Nanobody design against a DUF1987 domain-containing protein

A phenylalanine on one of the target's helices was the landmark of this site, touched by five side chains of the starting nanobody. The target was a DUF1987 domain-containing protein from Catalimonadaceae, possibly a single domain of it.

Target sequence: MEPLQIAATPTSPEVQMNAQKGHFILRGVSDEEDALGFYFPLIQWMDNYVQHSQDHTTLDIQLKYFNTASAKALFEIVKRMGVLHKSGKNIEVNWFYDAEDPVLKEDIEQFADLTDVPINVTSGAQLS

Starting nanobody: QVQLQESGGGLVQAGGSLRLSCTASGRTDEISFSGWFRQAPGKDREFVAAITWSDGITDNAGSVKGRFTISRDNAKNTVYLQMNSLKPEDTAVYYCAAVASYISDRGRPNFYWGQGTQVTVSS

Predicted starting complex, target first:
């Protein structure tokens, strides 16, 4: 399965989807007006991955900002991690936030409350 | 399984209008969002428009903003693309896509494509 790599722009995140390592990274800002169009390829890629996944899959989300449309698409990506979990595979979902942005932390926690997929909400200041 | 069927394509003069429909069947009760893509001869498939089913948030590609409107009828499991002020560069095969939130017991995919419908805009 070929990796999916997208470079960041000021309004769209860097994407690294590595099927061989089972490691996915979303980094930057997600504020495009056509956010659902940006995420359609990622969701399609995830649906193919779940059919032939690694035994352990990690999703790392390092978004400084995400708009409402991005949240809808991210929810579907997280649900695909849930498909792996229910099939007996090991998963890890990490969402990193800037400790100086309590509004972002609250937005992430509200997102996490809408899914049954466990999400580790982690301050980025602890990583640096 | 979800099946998607597009309709409404055809030949139209520049400046004209068409309305595309995409009807979903099968396990459709948890469609999260759907959208339209197009592929012109010799070009990559590009995003056109999308809509969320629960709350009607819409996205449009910049190239069609103000000319195309996406809408939905959840009772009919149908998404529409109203295309106005059509230009020859809008000529393409238009594909419907849908993301369903239904999670299969066997990890089957919940992302679906239609077969496509041809739109031809003559000058």
């Amino acid at each position: 399965m070929e990796p999916l790599q997208i470079a960041a722009t000021p309004t769209s995140p860097e994407v690294q989807m590595n099927a061989q390592k089972g490691h996915f990274i979303l980094r930057g800002v997600s504020d495009e007006e056509d956010a659902l169009g940006f995420y359609f390829p990622l969701i399609q890629w995830m649906d193919n991955y779940v059919q032939h996944s690694q035994d352990h899959t990690t999703l790392d989300i390092q978004l400084k900002y995400f708009n409402t449309a991005s949240a809808k698409a991210l929810f579907e990506i997280v649900k695909r991690m849930g498909v792996l979990h229910k099939s007996g595979k090991n998963i890890e979902v990490n969402w990193f936030y800037d400790a100086e942005d309590p509004v972002l932390k609250e937005d992430i926690e509200q997102f996490a409350d809408l899914t049954d997929v466990p999400i580790n909400v982690t301050s980025g200041a602890q990583l640096s | 399984q979800v099946q998607l069927q597009e309709s409404g394509g055809g030949l139209v003069q520049a400046g004209g209008s068409l309305r595309l429909s995409c009807t979903a069947s099968g396990r459709t009760d948890e469609i999260s969002f759907s959208g339209w893509f197009r592929q012109a001869p010799g070009k990559d498939r590009e995003f056109v428009a999308a809509i969320t089913w629960s709350d009607g948030i819409t996205d449009n590609a910049g190239s069609v903003k103000g000319r195309f409107t996406i809408s939905r009828d959840n009772a009919k499991n149908t998404v529409y693309l109203q295309m106005n002020s059509l230009k020859p560069e809008d000529t393409a095969v238009y594909y419907c896509a849908a993301v369903a939130s239904y999670i299969s017991d066997r990890g089957r995919p919940n992302f679906y494509w239609g077969q496509g419908t041809q739109v031809t805009v003559s000058s």

Numbering runs sequentially along each chain, not by an antibody scheme. The phenylalanine, target F40, formed a hydrophobic patch with L36 and I43, bordered by charged target residues including E33, D47, K72, E76 and R80. All structures and binding changes came from a model's assessment of each interface, and none was measured. Each variant was made from the parent, the best design at that point, and compared with it. Mutated positions always belong to the binder.

1. D to L at position 55 in CDR2 was paired with F to Y at position 111 in CDR3. D55 had formed a salt bridge with target K72, while F111 had rested on target F40, I43 and Q44, its backbone hydrogen-bonded to D47. The prediction for binding was strongly unfavorable. The variant could not be placed reliably, so the lost charge pair and the added hydroxyl both remained suspects.

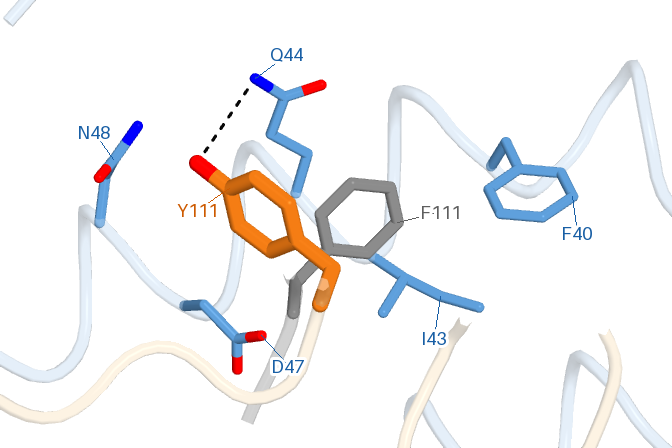
F to Y at position 111, with the old side chain gray, the new one orange, and target F40, I43, Q44 and D47 blue. Throughout, dashed lines are the polar contacts of just the one model drawn; the text goes by what most predictions agree on, which may be fewer bonds.

2. S to N at position 101 came with F to I at position 111. S101 had hydrogen-bonded to target E76 and K79, and F111 had covered part of the hydrophobic patch. Predicted binding dropped sharply. N101 only grazed the serine's partners, and I111 kept the packing but lost the backbone bond to target D47. Binder A100 also lost its bond to target R80, so a thinner hydrogen-bond network was the likely cause.

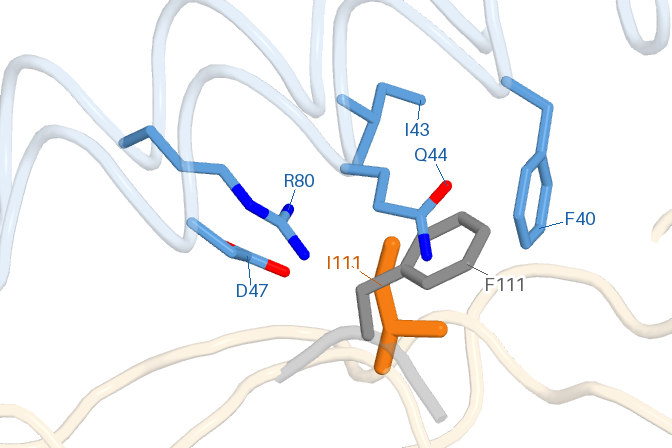
F to I at position 111, beside target F40, I43, Q44 and D47.

3. S to V at position 54 accompanied F to T at position 111. S54 had only brushed target K72, whereas F111 had lain against target F40, I43 and Q44. The model flagged a possible affinity gain, and this variant became the parent. V54 made no consistent contact, and T111 kept target I43, Q44 and the backbone bond to D47. Binder T52, I103 and W113 gained contacts with target L36, R80 and F40 respectively, although binder F33 and D59 lost some packing. A smaller residue at 111 may have let its neighbors settle closer, but neither mutation was tested alone.

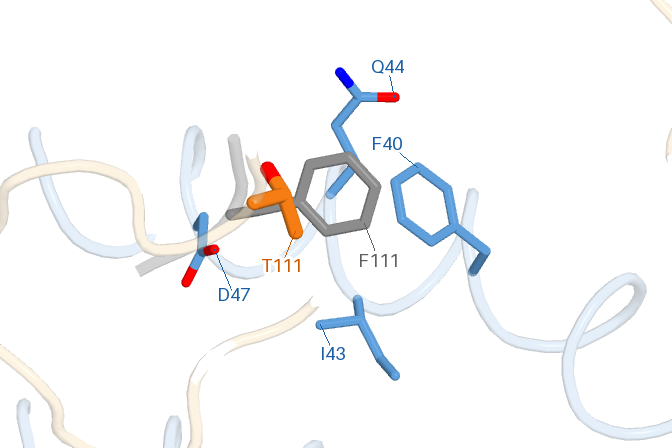
F to T at position 111, beside target F40, I43, Q44 and D47.

4. A to S at position 100 was combined with N to G at position 110. The old residues had made backbone hydrogen bonds to target R80 and D47 respectively. The pair was computed to be beneficial for binding and was carried forward into the parent. Both bonds persisted, so these contacts did not explain the gain. Glycine may have eased the backbone geometry of CDR3.

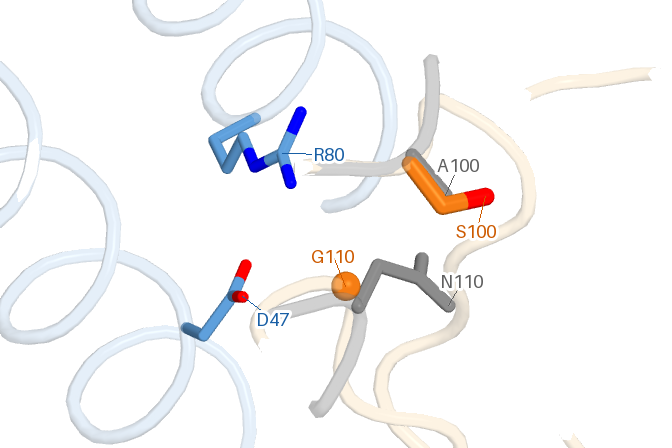
A to S at position 100 and N to G at position 110, with target D47 and R80.

5. T to N at position 52 was joined by P to L at position 109. T52 had touched target L36 and K72, and P109 had scarcely reached target D47. Next to the parent, the variant was predicted to bind far worse. L109 reached target R80 and V83, but N52 lost L36, and binder S32, F33 and I57 each lost a contact. Threonine's methyl group or proline's restraint on the loop may have helped seat the binder.

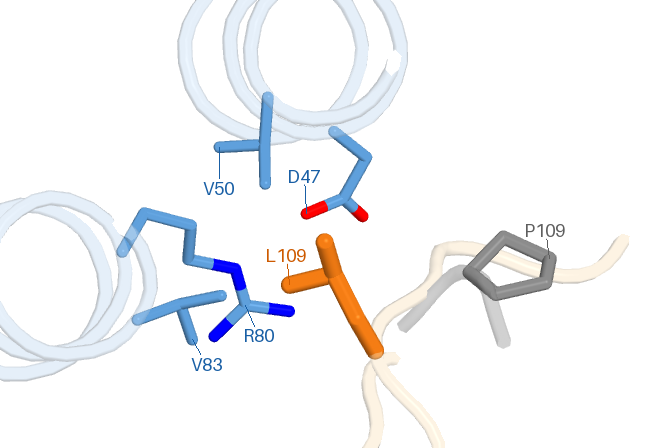
P to L at position 109, with target D47, V50, R80 and V83.

6. I to W at position 57 came with D to H at position 59. I57 had leaned on target T68, A69 and K72. D59 had touched target E33, D34 and L36 and hydrogen-bonded to the backbone of A35 and L36. The modelled effect was highly unfavorable. W57 lost target A69, while H59 touched that residue and traded the aspartate's bonds for one to the backbone of target E33. Aspartate suits the free amide groups at the start of a helix, a role histidine probably could not fill.

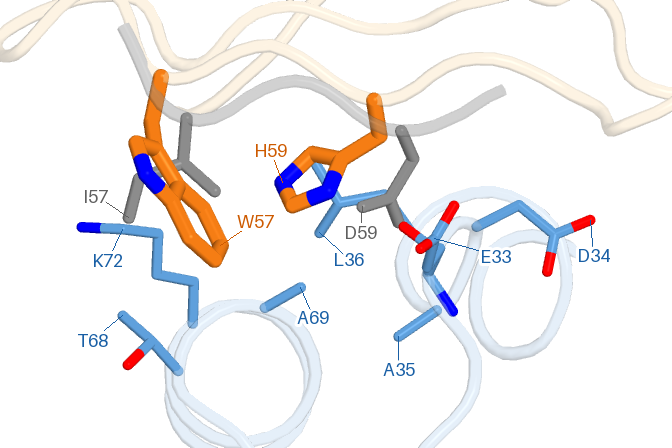
I to W at position 57 and D to H at position 59, with target E33, A35, L36, T68, A69 and K72.

7. D to R at position 105 was paired with T to H at position 111. D105 had touched target V83 and hydrogen-bonded to S87. In this parent, T111 had contacted target F40, I43 and Q44 and bonded to D47 through both backbone and side chain. Predicted binding stayed about level, and the parent was kept. R105 bonded to the backbone of target V50 but approached the like charge of target K89. H111 lost F40 and I43 yet kept both bonds to D47, which may have mattered more than the packing.

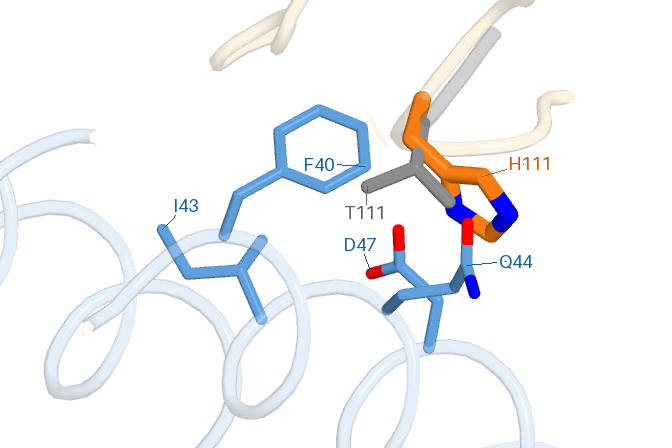
T to H at position 111, beside target F40, I43, Q44 and D47.

8. F to N at position 33 in CDR1 accompanied G to L at position 107. F33 had sat against target L36 and I43, and the backbone of G107 had bonded to target Q51. The prediction flagged a large affinity loss. No dependable arrangement of the complex emerged. A polar amide would be a poor match for the hydrophobic patch, and leucine might have strained a turn that relied on glycine.

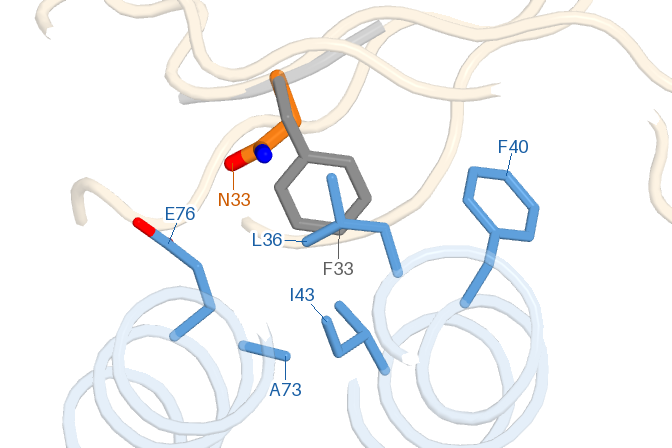
F to N at position 33, laid onto the parent's pose, with target L36, F40 and I43.

9. S to R at position 32 was combined with V to D at position 99. S32 had hydrogen-bonded to target E76, and V99 had nestled against target F40, I43 and E76. For modelled binding, the pair was very harmful. The model could not settle on a placement. Burying a carboxylate between hydrophobic side chains and a glutamate was a plausible cost, though the long arginine could also have interfered.

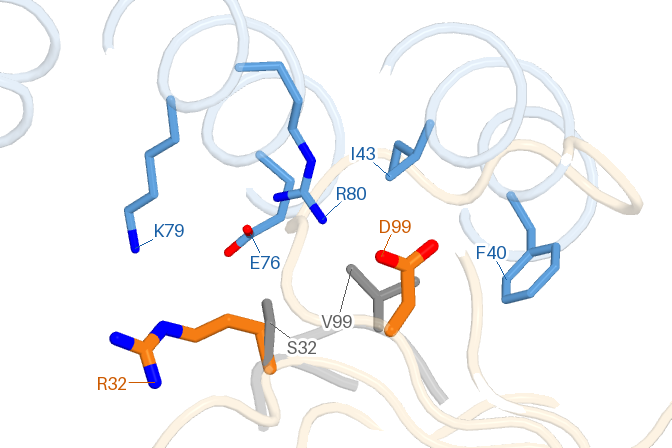
S to R at position 32 and V to D at position 99, laid onto the parent's pose, with target F40, I43, E76 and K79.

10. D to N at position 55 came with D to L at position 59. The aspartates had supplied, respectively, the salt bridge to target K72 and the bonds to the backbone of target A35 and L36. This variant was expected to bind much more weakly than the parent. N55 hardly met K72, and L59 lay against target L36 and A69 without hydrogen bonds. Neutral side chains of similar size apparently could not replace one or both carboxylates.

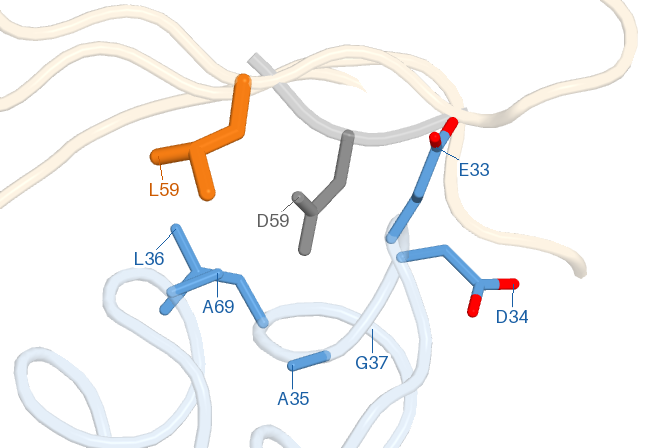
D to L at position 59, with target E33, D34, A35, L36 and A69.

11. I to L at position 51 was joined by D to V at position 105. I51 had only skimmed target L36, and D105 had contacted target V83 and S87. The computed result was essentially no effect, so the parent stayed. L51 remained marginal, and V105 touched both of the aspartate's partners without the hydrogen bond to S87. As with arginine at 105, that bond appeared dispensable.

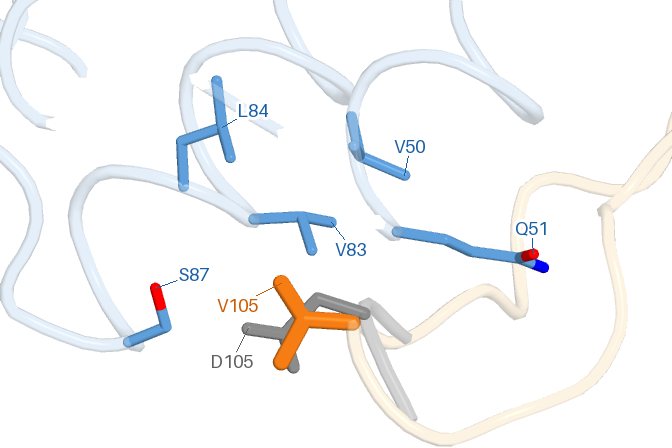
D to V at position 105, with target V50, Q51, V83 and S87.

12. S to W at position 101 was paired with I to Y at position 103. S101 had bonded to target E76 and K79, and I103 had rested on target R80 and V83. Predicted binding dropped. W101 still touched K79 but made neither hydrogen bond, and Y103 had no lasting contact. The aromatic rings were probably too bulky to follow the target helix as the smaller residues had.

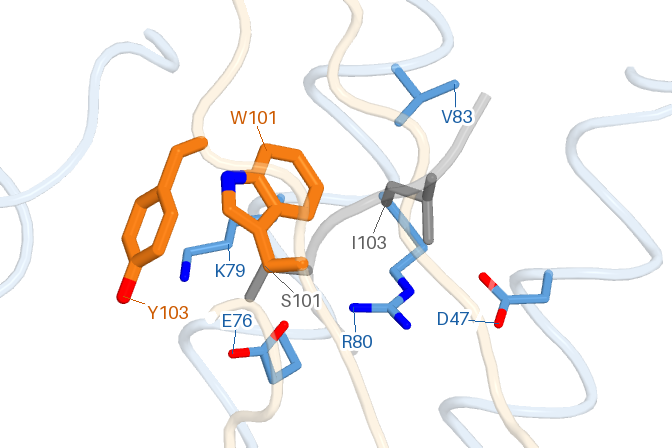
S to W at position 101 and I to Y at position 103, with target E76, K79, R80 and V83.

13. R to S at position 106 accompanied T to I at position 111. R106 had made only glancing contact with target Q51, while T111 had combined packing with bonds to target D47. The model signalled a possible affinity loss. S106 held no regular contact, and I111 retained target F40, I43 and Q44 but lost both bonds to D47. Both variants with isoleucine here lacked the backbone bond, suggesting that packing alone was insufficient.

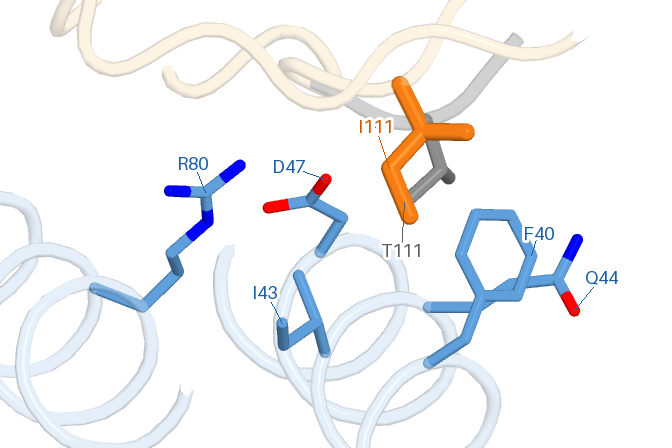
T to I at position 111, beside target F40, I43, Q44 and D47.

14. F to M at position 33 came with G to K at position 110. F33 had touched target L36 and I43, and the backbone of G110 had bonded to target D47. These mutations were severely harmful to predicted binding. M33 added target F40 and A73, but K110 lost the bond to D47, and binder T111 came away from target F40 and I43. Lysine may have displaced this stretch of CDR3, although a cost from methionine could not be excluded.

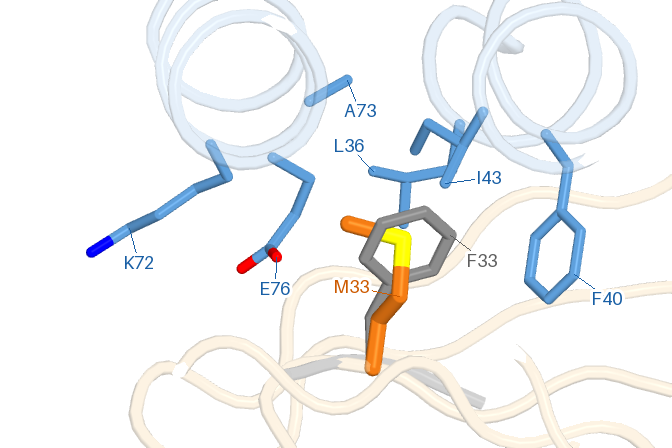
F to M at position 33, with target L36, F40, I43 and A73.

15. S to R at position 32 was combined with V to I at position 99. S32 had bonded to target E76, and V99 had contacted target F40, I43 and E76. Compared with the parent, the variant bound far worse in the model. I99 kept the same partners, though binder T111 lost target I43. R32 lost the hydrogen bond and lay near the positive charge of target K79. Repulsion there, crowding from the extra carbon at 99, or both could have been responsible.

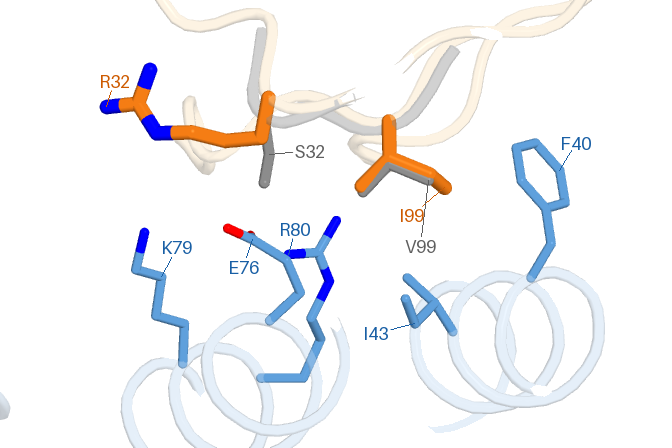
S to R at position 32 and V to I at position 99, with target F40, I43, E76 and K79.

16. A to E at position 50 was paired with G to P at position 107. A50 had touched target L36, and G107 had made a backbone bond to target Q51. The predicted effect was markedly unfavorable. E50 bonded to the backbone of target L36, while binder D59 lost its bond to target A35 and sat near the like charge of target E33. P107 touched target V50 and V83 but lost Q51. The glutamate may have competed with D59, and proline, which lacks a backbone amide hydrogen, may have reshaped the loop.

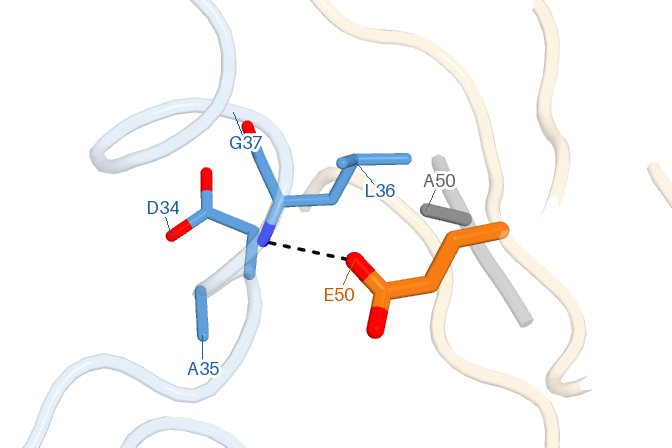
A to E at position 50, with target D34, A35, L36 and G37.

The best design was variant 4, predicted to bind far better than the starting nanobody and modelled with a confident interface. It carried S to V at position 54, A to S at position 100, N to G at position 110 and F to T at position 111.

Final nanobody: QVQLQESGGGLVQAGGSLRLSCTASGRTDEISFSGWFRQAPGKDREFVAAITWVDGITDNAGSVKGRFTISRDNAKNTVYLQMNSLKPEDTAVYYCAAVSSYISDRGRPGTYWGQGTQVTVSS

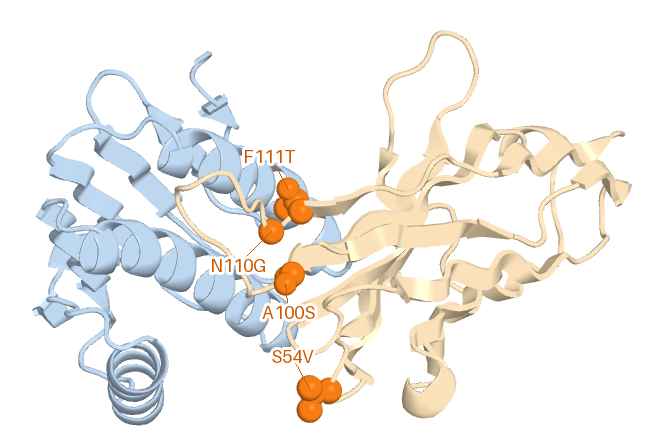
The whole final complex, with the target pale blue, the binder pale orange and the side chains that differ from the start as orange spheres.

Because mutations always came in pairs, preferences at single positions remained inferences. Over target L36, F40 and I43, the predictions favored a close-fitting nonpolar surface, supplied by binder F33, F37, A50, A97, V99 and W113, with T52 alongside. In CDR2 they favored aspartate at 55 for target K72 and at 59 for the backbone of target A35 and L36. Facing target E76 and K79, they favored small hydroxyl side chains at 32 and 101, with an aliphatic residue at 103 against target R80 and V83. Further along CDR3, they favored glycines at 107 and 110, whose backbones bonded to target Q51 and D47, and a residue at 111 able to hydrogen-bond to D47, such as threonine or histidine.

Binder positions 51, 54 and 105 tolerated the substitutions tried. The predictions argued against neutralizing the CDR2 aspartates, putting acidic residues at 50 or 99, adding bulk at 32, 101 or 103, and giving up the CDR3 hydrogen bonds to target D47 and Q51.